# Substitutions in a minibinder against a transglycosylase SLT domain protein

The target is a transglycosylase SLT domain-containing protein from Acetobacter.

Target sequence: MSGLYLPHVHALWVQPALAALPASLNTLSAQQGVLGIGNTESAGYRYIKQIGSGPALGFWQMEPATHDDAWANFIRFRPALQTALIGLLGGKGACAQRLADTPLYAAAMCRVQLYRAPMALPPAYNATAWATFWKTYYNTNKGAGNIIQATPYFQNAMGVT

Starting binder sequence: SKREEARELHRSFEKEIRQMLEFLKRVLKSVPPENRDDLIDSFERRVDRFMAEFFEAFAEASDGDPEAKRLMKRLLRRLRRKVRRAVRRLRRR

Predicted starting complex, target first:
Amino acid sequence: MSGLYLPHVHALWVQPALAALPASLNTLSAQQGVLGIGNTESAGYRYIKQIGSGPALGFWQMEPATHDDAWANFIRFRPALQTALIGLLGGKGACAQRLADTPLYAAAMCRVQLYRAPMALPPAYNATAWATFWKTYYNTNKGAGNIIQATPYFQNAMGVT
Amino acid sequence: SKREEARELHRSFEKEIRQMLEFLKRVLKSVPPENRDDLIDSFERRVDRFMAEFFEAFAEASDGDPEAKRLMKRLLRRLRRKVRRAVRRLRRR
């Protein structure tokens, strides 16, 4: 079963979301990373809710607790970032349900979570480095085997950017 | 009070820095030994940038209240010392 067409996801959601954020957050590597994360987390942009009983929401599979923690402990101290995210919400409140119903906001929140990492993003066009970074920081609950399975999803994302 | 607000904001920011440090510790377990110092240096630069951004946002929000700013500078200096101690321990390994 096929998911969404990656060039559309890139053009309609990932590019505009990152373009709305402070300029330093909008790099080619960040675009490839965010597109790749949604690709691997939602099996080709097929799911907006975690399969099974887990709480993750949206194509980027962010948990409500992670969303709320980012607002309370990171976004709150960054007025430019806060203003940009409020703009992407389009007048809606910043609750975790927006991750499921507002893909622009969800893509931007994925980028915010990556910004919280203790190191710089991997280089553009390096799918293995991106899969490793994703597993190490974004999706920390699974073993190293998921890096191998995720690498093609990042390679495919890099092919359309 | 403005002092209580400053301390609450500082505690929240300190929690964020501690989370970053915990992730750094996990990443360092899997990097080659020759790359550890560069990663730690990058972490320290990122923490310094985040502290500067936090202080600027705080100073703006406090309308330049000099007592609140002095307290926040003291708290951030203390946090910076804690981070430097933790980093020294990581470089030993």

All structures and binding outcomes here are computed predictions, not measurements.

## Design 1: E8W

Glu8, on the binder's first helix, forms a salt bridge with target Arg76. Applied to this binder, E8W is predicted to be highly detrimental to binding. No reliable pose emerges, plausibly because a bulky, neutral indole cannot replace the charge pair.

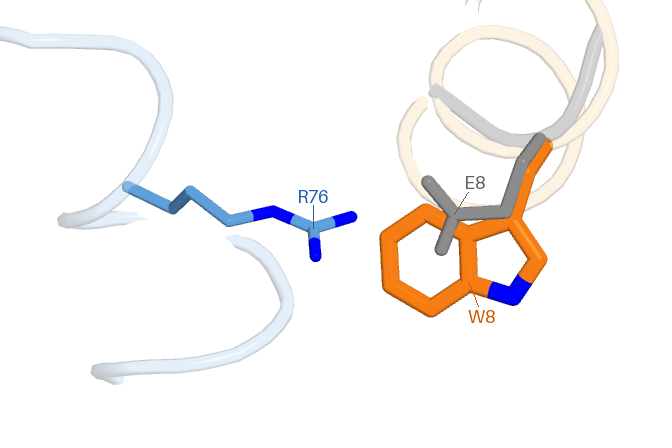
E8W overlaid on the parent pose near Arg76, with the old side chain gray, the new one orange and target residues blue. In every panel, a dashed line is a polar contact in that particular model; the text goes by what most predictions agree on, which may be fewer bonds.

## Design 2: E16A+F54Q

Binder Glu16 pairs with target Arg116, lies against Phe74 and sits near the like-charged Asp69, while Phe54, on the binder's second helix, contacts target Phe77. If tested, E16A+F54Q is expected to come out behind the parent sequence. Its placement is uncertain, and losing either the salt bridge or the aromatic packing could be responsible.

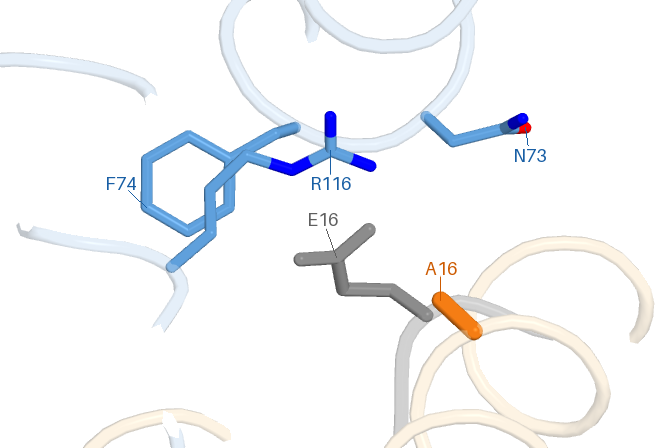
E16A overlaid on the parent pose, with target Asn73, Phe74 and Arg116.

## Design 3: A52G

Ala52, on the binder's second helix, makes no consistent target contact. With A52G, predicted binding stays about where it is. Glycine makes no lasting contact either, which probably explains the indifference, and alanine is retained.

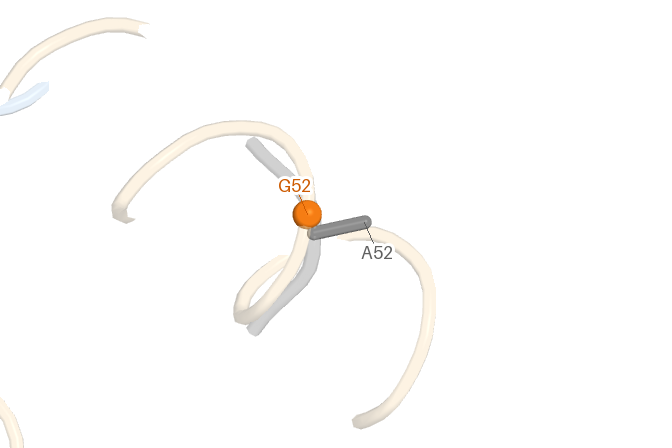
A52G, with no target residue close enough to show.

## Design 4: F23H

Phe23, on the binder's first helix, rests against target Pro118 and Tyr137. F23H renders the binder less potent in the prediction. There is no dependable pose to explain the loss, and the parent sequence stands.

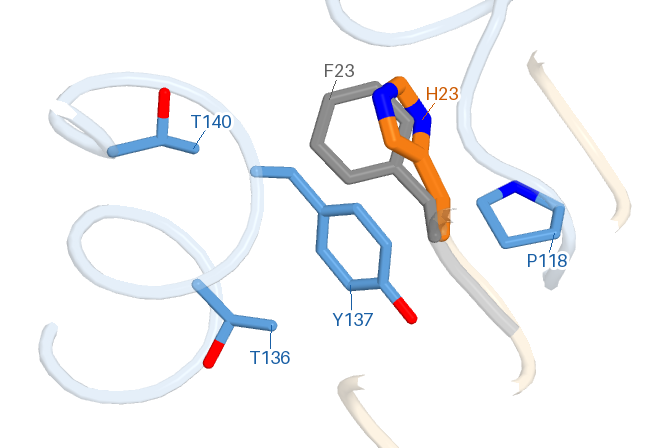
F23H beside target Pro118, Thr136, Tyr137 and Thr140.

## Design 5: S12K

Binder Ser12 hydrogen-bonds to target Asn73 and Arg76 and tucks against Phe77. Our model suggests that S12K severely hinders recognition. The binder finds no convincing placement, perhaps because lysine is too long for this spot and brings positive charge toward target Arg76.

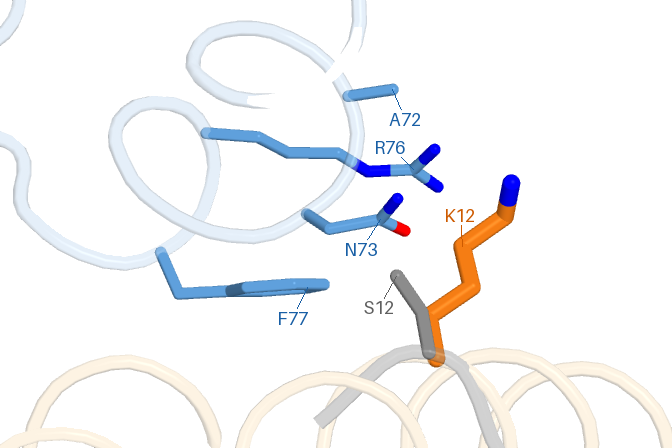
S12K among target Ala72, Asn73, Arg76 and Phe77.

## Design 6: Q19R

Gln19, on the binder's first helix, hydrogen-bonds to target Arg116. The Q19R variant shows greatly improved predicted binding and becomes the parent sequence. Arg19 lies against target Arg116 and hydrogen-bonds to its backbone. Those contacts apparently outweigh both the neighboring like charges and the loss of binder Ser12's bond to target Asn73.

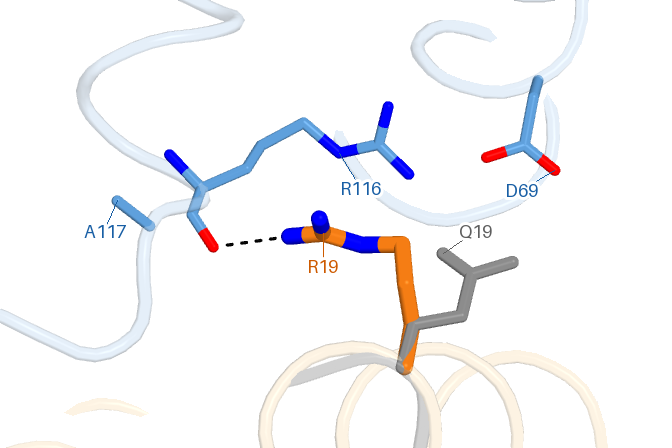
Q19R with target Asp69, Arg116 and Ala117.

## Design 7: L9G

Binder Leu9 leans on target Phe77. Applied to the new parent sequence, L9G is predicted to be beneficial, and it is carried forward. Gly9 only grazes that ring and binder Phe13 loses contact with it, but binder Ser12 regains its bond to target Asn73. Removing bulk may let the helix settle more favorably.

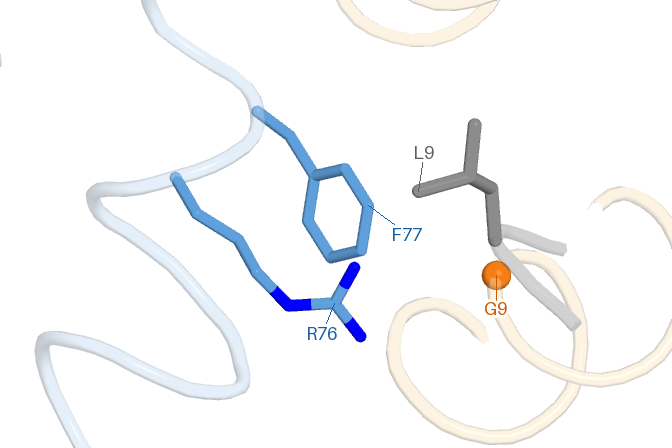
L9G near target Arg76 and Phe77.

## Design 8: F23W

Binder Phe23 still sits against target Pro118 and Tyr137. If tested, F23W is expected to fall far behind the parent sequence. Tryptophan keeps both contacts and adds target Ala117, and binder Arg19 gains a salt bridge to target Asp69, but binder Val27 parts from target Met119. The larger ring may disturb nearby packing, though the contacts hardly explain so large a loss.

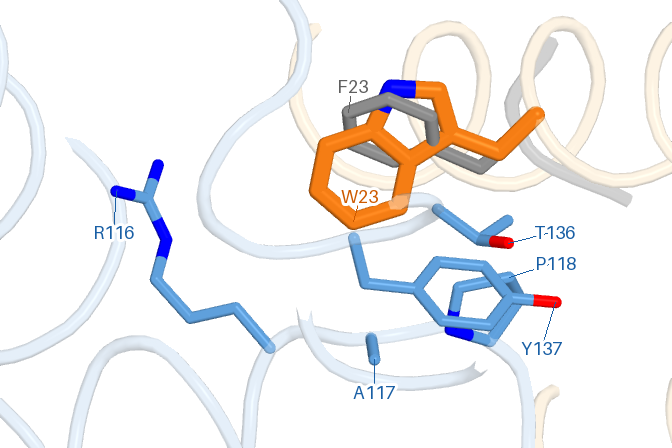
F23W with target Arg116, Ala117, Pro118, Thr136 and Tyr137.

## Design 9: E16I

This substitution replaces the binder glutamate that pairs with target Arg116 and touches Phe74, close to Asp69. With E16I, predicted binding goes down sharply. No trustworthy pose remains, suggesting that the salt bridge is worth more than any relief from repulsion by target Asp69.

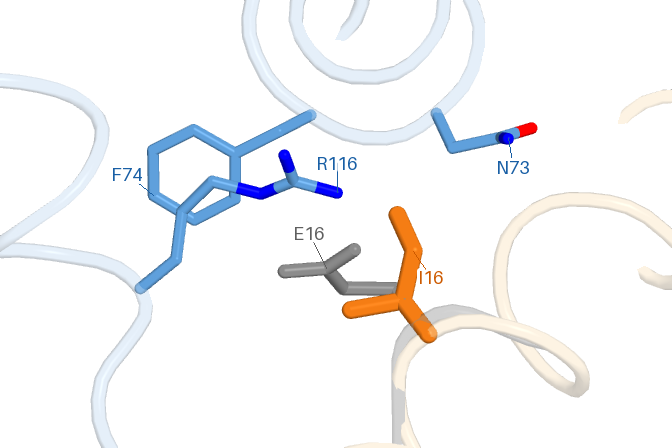
E16I overlaid on the parent pose, with target Asn73, Phe74 and Arg116.

## Design 10: S42Q

Ser42, on the binder's second helix, has no stable partner on the target. S42Q renders the binder more potent in the model and joins the parent sequence. Glutamine contacts target Met119 and hydrogen-bonds to the backbone of Ala120, probably spanning a gap that serine cannot.

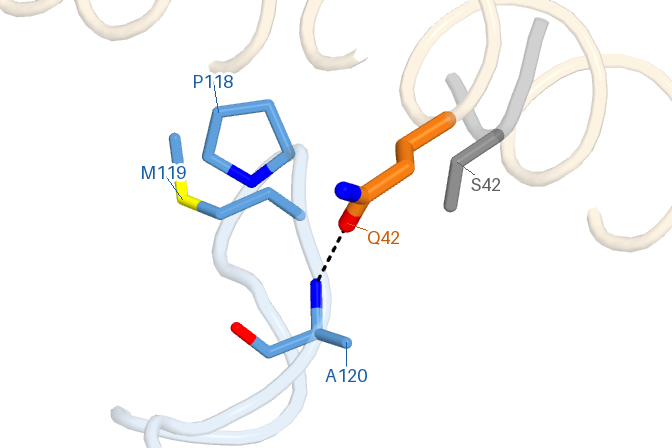
S42Q beside target Pro118, Met119 and Ala120.

## Design 11: E8A

Binder Glu8 remains paired with target Arg76. Our model suggests that E8A hinders recognition. Alanine has no persistent contact, and binder Arg19 loses a hydrogen bond to target Tyr137 as binder Val27 comes against that ring. Together with E8W, this points to the value of the salt bridge, and glutamate stays.

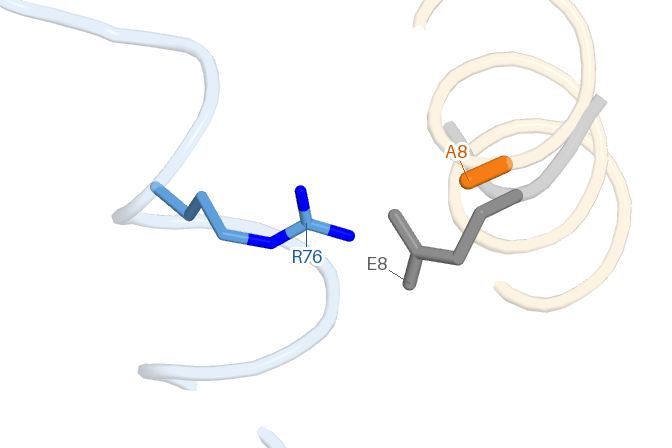
E8A opposite target Arg76.

## Design 12: E5F+F23Q

On the binder's first helix, Glu5 has no regular target contact, while Phe23 now touches target Pro118, Tyr137 and Thr140. The E5F+F23Q variant shows improved predicted binding, and both substitutions are kept.

The pose shifts: Phe5 meets target Phe77, and Gln23 retains only target Pro118. Binder Glu8 and Met20 gain packing against target Phe77 and Arg116, respectively. Binder Ser12 trades its earlier hydrogen bonds for one to the backbone of target Asn73, and binder Glu16 is no longer close to target Asp69. The new aromatic contact may favor this seating, but neither substitution can be credited alone.

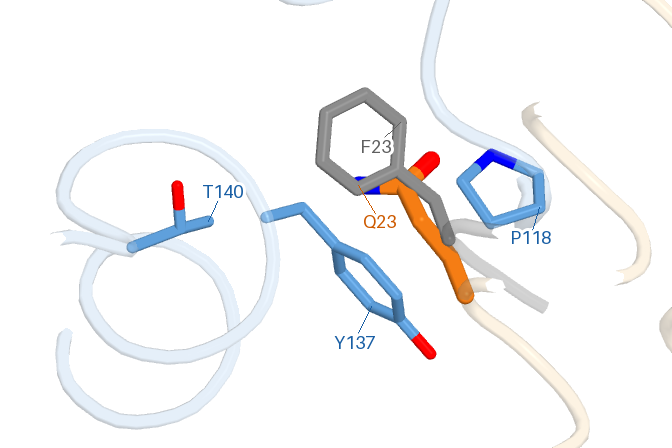
F23Q with target Pro118, Tyr137 and Thr140.

## Design 13: F13Y+A57L

Binder Phe13 just brushes target Arg78, and binder Ala57 rests against the same residue. Applied together, F13Y+A57L is predicted to be strongly detrimental. Tyr13 now presses on target Arg78 and Leu57 on Pro79. Other contacts come and go, with binder Met20, Phe43 and Glu53 losing packing against target Arg116, Met119 and Tyr115, respectively. The added bulk may unsettle the fit across both helices.

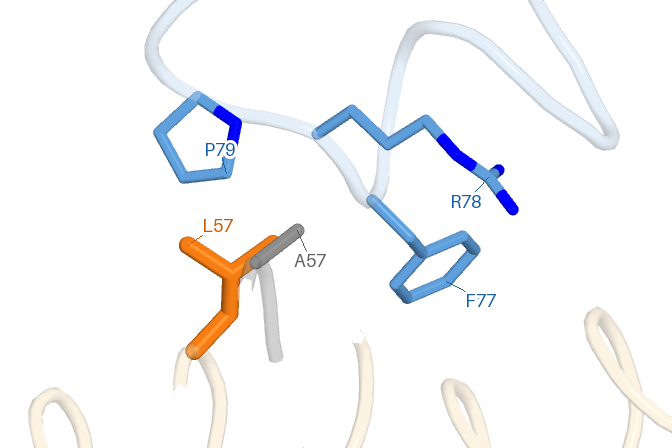
A57L near target Phe77, Arg78 and Pro79.

## Design 14: F13Y

Here only binder Phe13, with its glancing contact to target Arg78, changes. If tested alone, F13Y is expected to trail the parent sequence. Tyrosine makes the same faint contact and binder Ser12 gains packing against target Asn73, so the cause is unclear. The milder loss suggests that A57L adds a penalty of its own in the preceding pair.

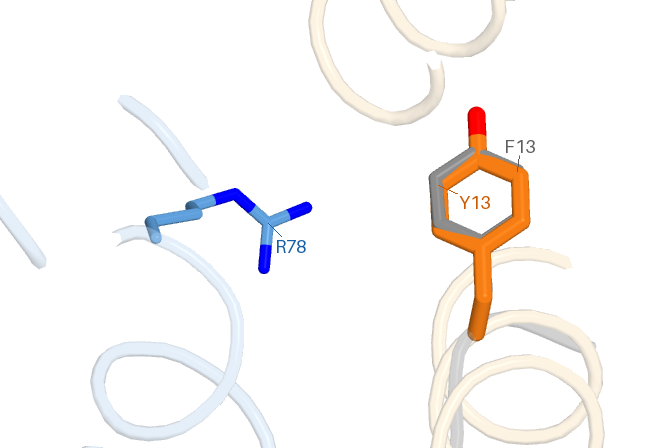
F13Y beside target Arg78.

## Design 15: R46K+A61L

Binder Arg46 hydrogen-bonds to the target backbone at Tyr115 and Ala117 and lies over Pro118 and Met119, while binder Ala61 touches target Pro79. With R46K+A61L, predicted binding stays roughly put, and the pair is not adopted. Lysine preserves the backbone bonds while contacting target Tyr115 and Pro118, and leucine reaches target Phe77 as well as Pro79. Either cationic donor may suffice, although opposing effects could be canceling.

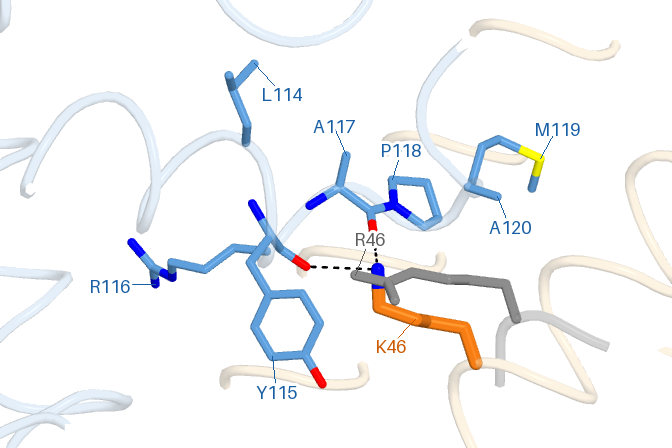
R46K along the target segment from Leu114 to Ala120.

## Design 16: Q23I

Binder Gln23 contacts target Pro118. Q23I renders the binder neither appreciably more nor less potent in the prediction, so glutamine remains. Isoleucine touches target Pro118 and Tyr137, while binder Val27 moves from target Tyr137 to Thr136, so packing seems merely redistributed.

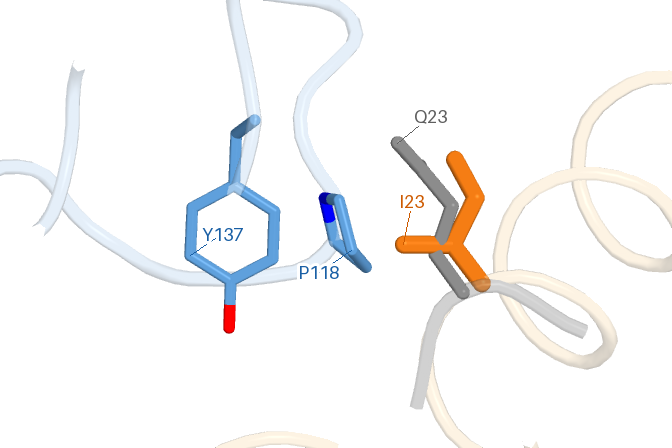
Q23I with target Pro118 and Tyr137.

## The final sequence and what the target wants

The best sequence is that of design 12, carrying E5F+L9G+Q19R+F23Q+S42Q. It has a confidently modeled interface and is predicted to bind far better than the start.

Final binder sequence: SKREFAREGHRSFEKEIRRMLEQLKRVLKSVPPENRDDLIDQFERRVDRFMAEFFEAFAEASDGDPEAKRLMKRLLRRLRRKVRRAVRRLRRR

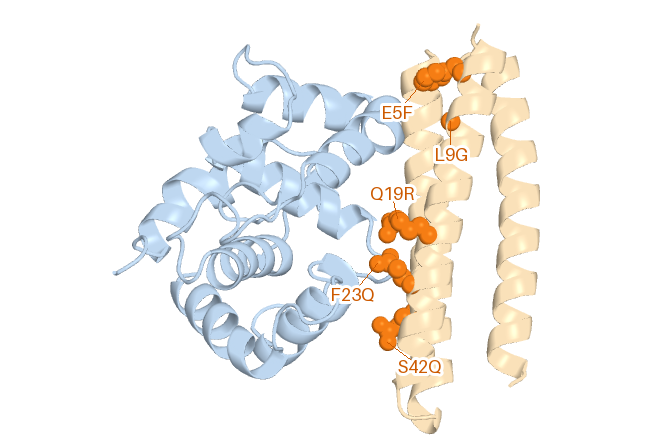
The final complex, with the target pale blue, the binder pale orange and side chains that differ from the start as orange spheres.

The predictions favor glutamates at binder positions 8 and 16, paired with target Arg76 and Arg116, and arginine at 19 to reach the latter's backbone. Around target Phe77, they favor a small hydrogen-bonding serine at 12 and glycine at 9. Phenylalanine at 5 is supported only together with glutamine at 23, where isoleucine then does about as well.

On the second helix, they favor glutamine at 42, although its contacts do not persist in the final pose, and accept a long cationic backbone donor at 46. Binder Met20, Val27, Leu39, Phe43 and Phe50 supply hydrophobic packing across target Phe74, Tyr115, Pro118, Met119 and Tyr137, though none is varied here.

The predictions disfavor removing either acid, lysine at 12, histidine or tryptophan at 23, and tyrosine at 13, especially with leucine at 57. Extra contacts from a larger side chain do not by themselves improve predicted binding.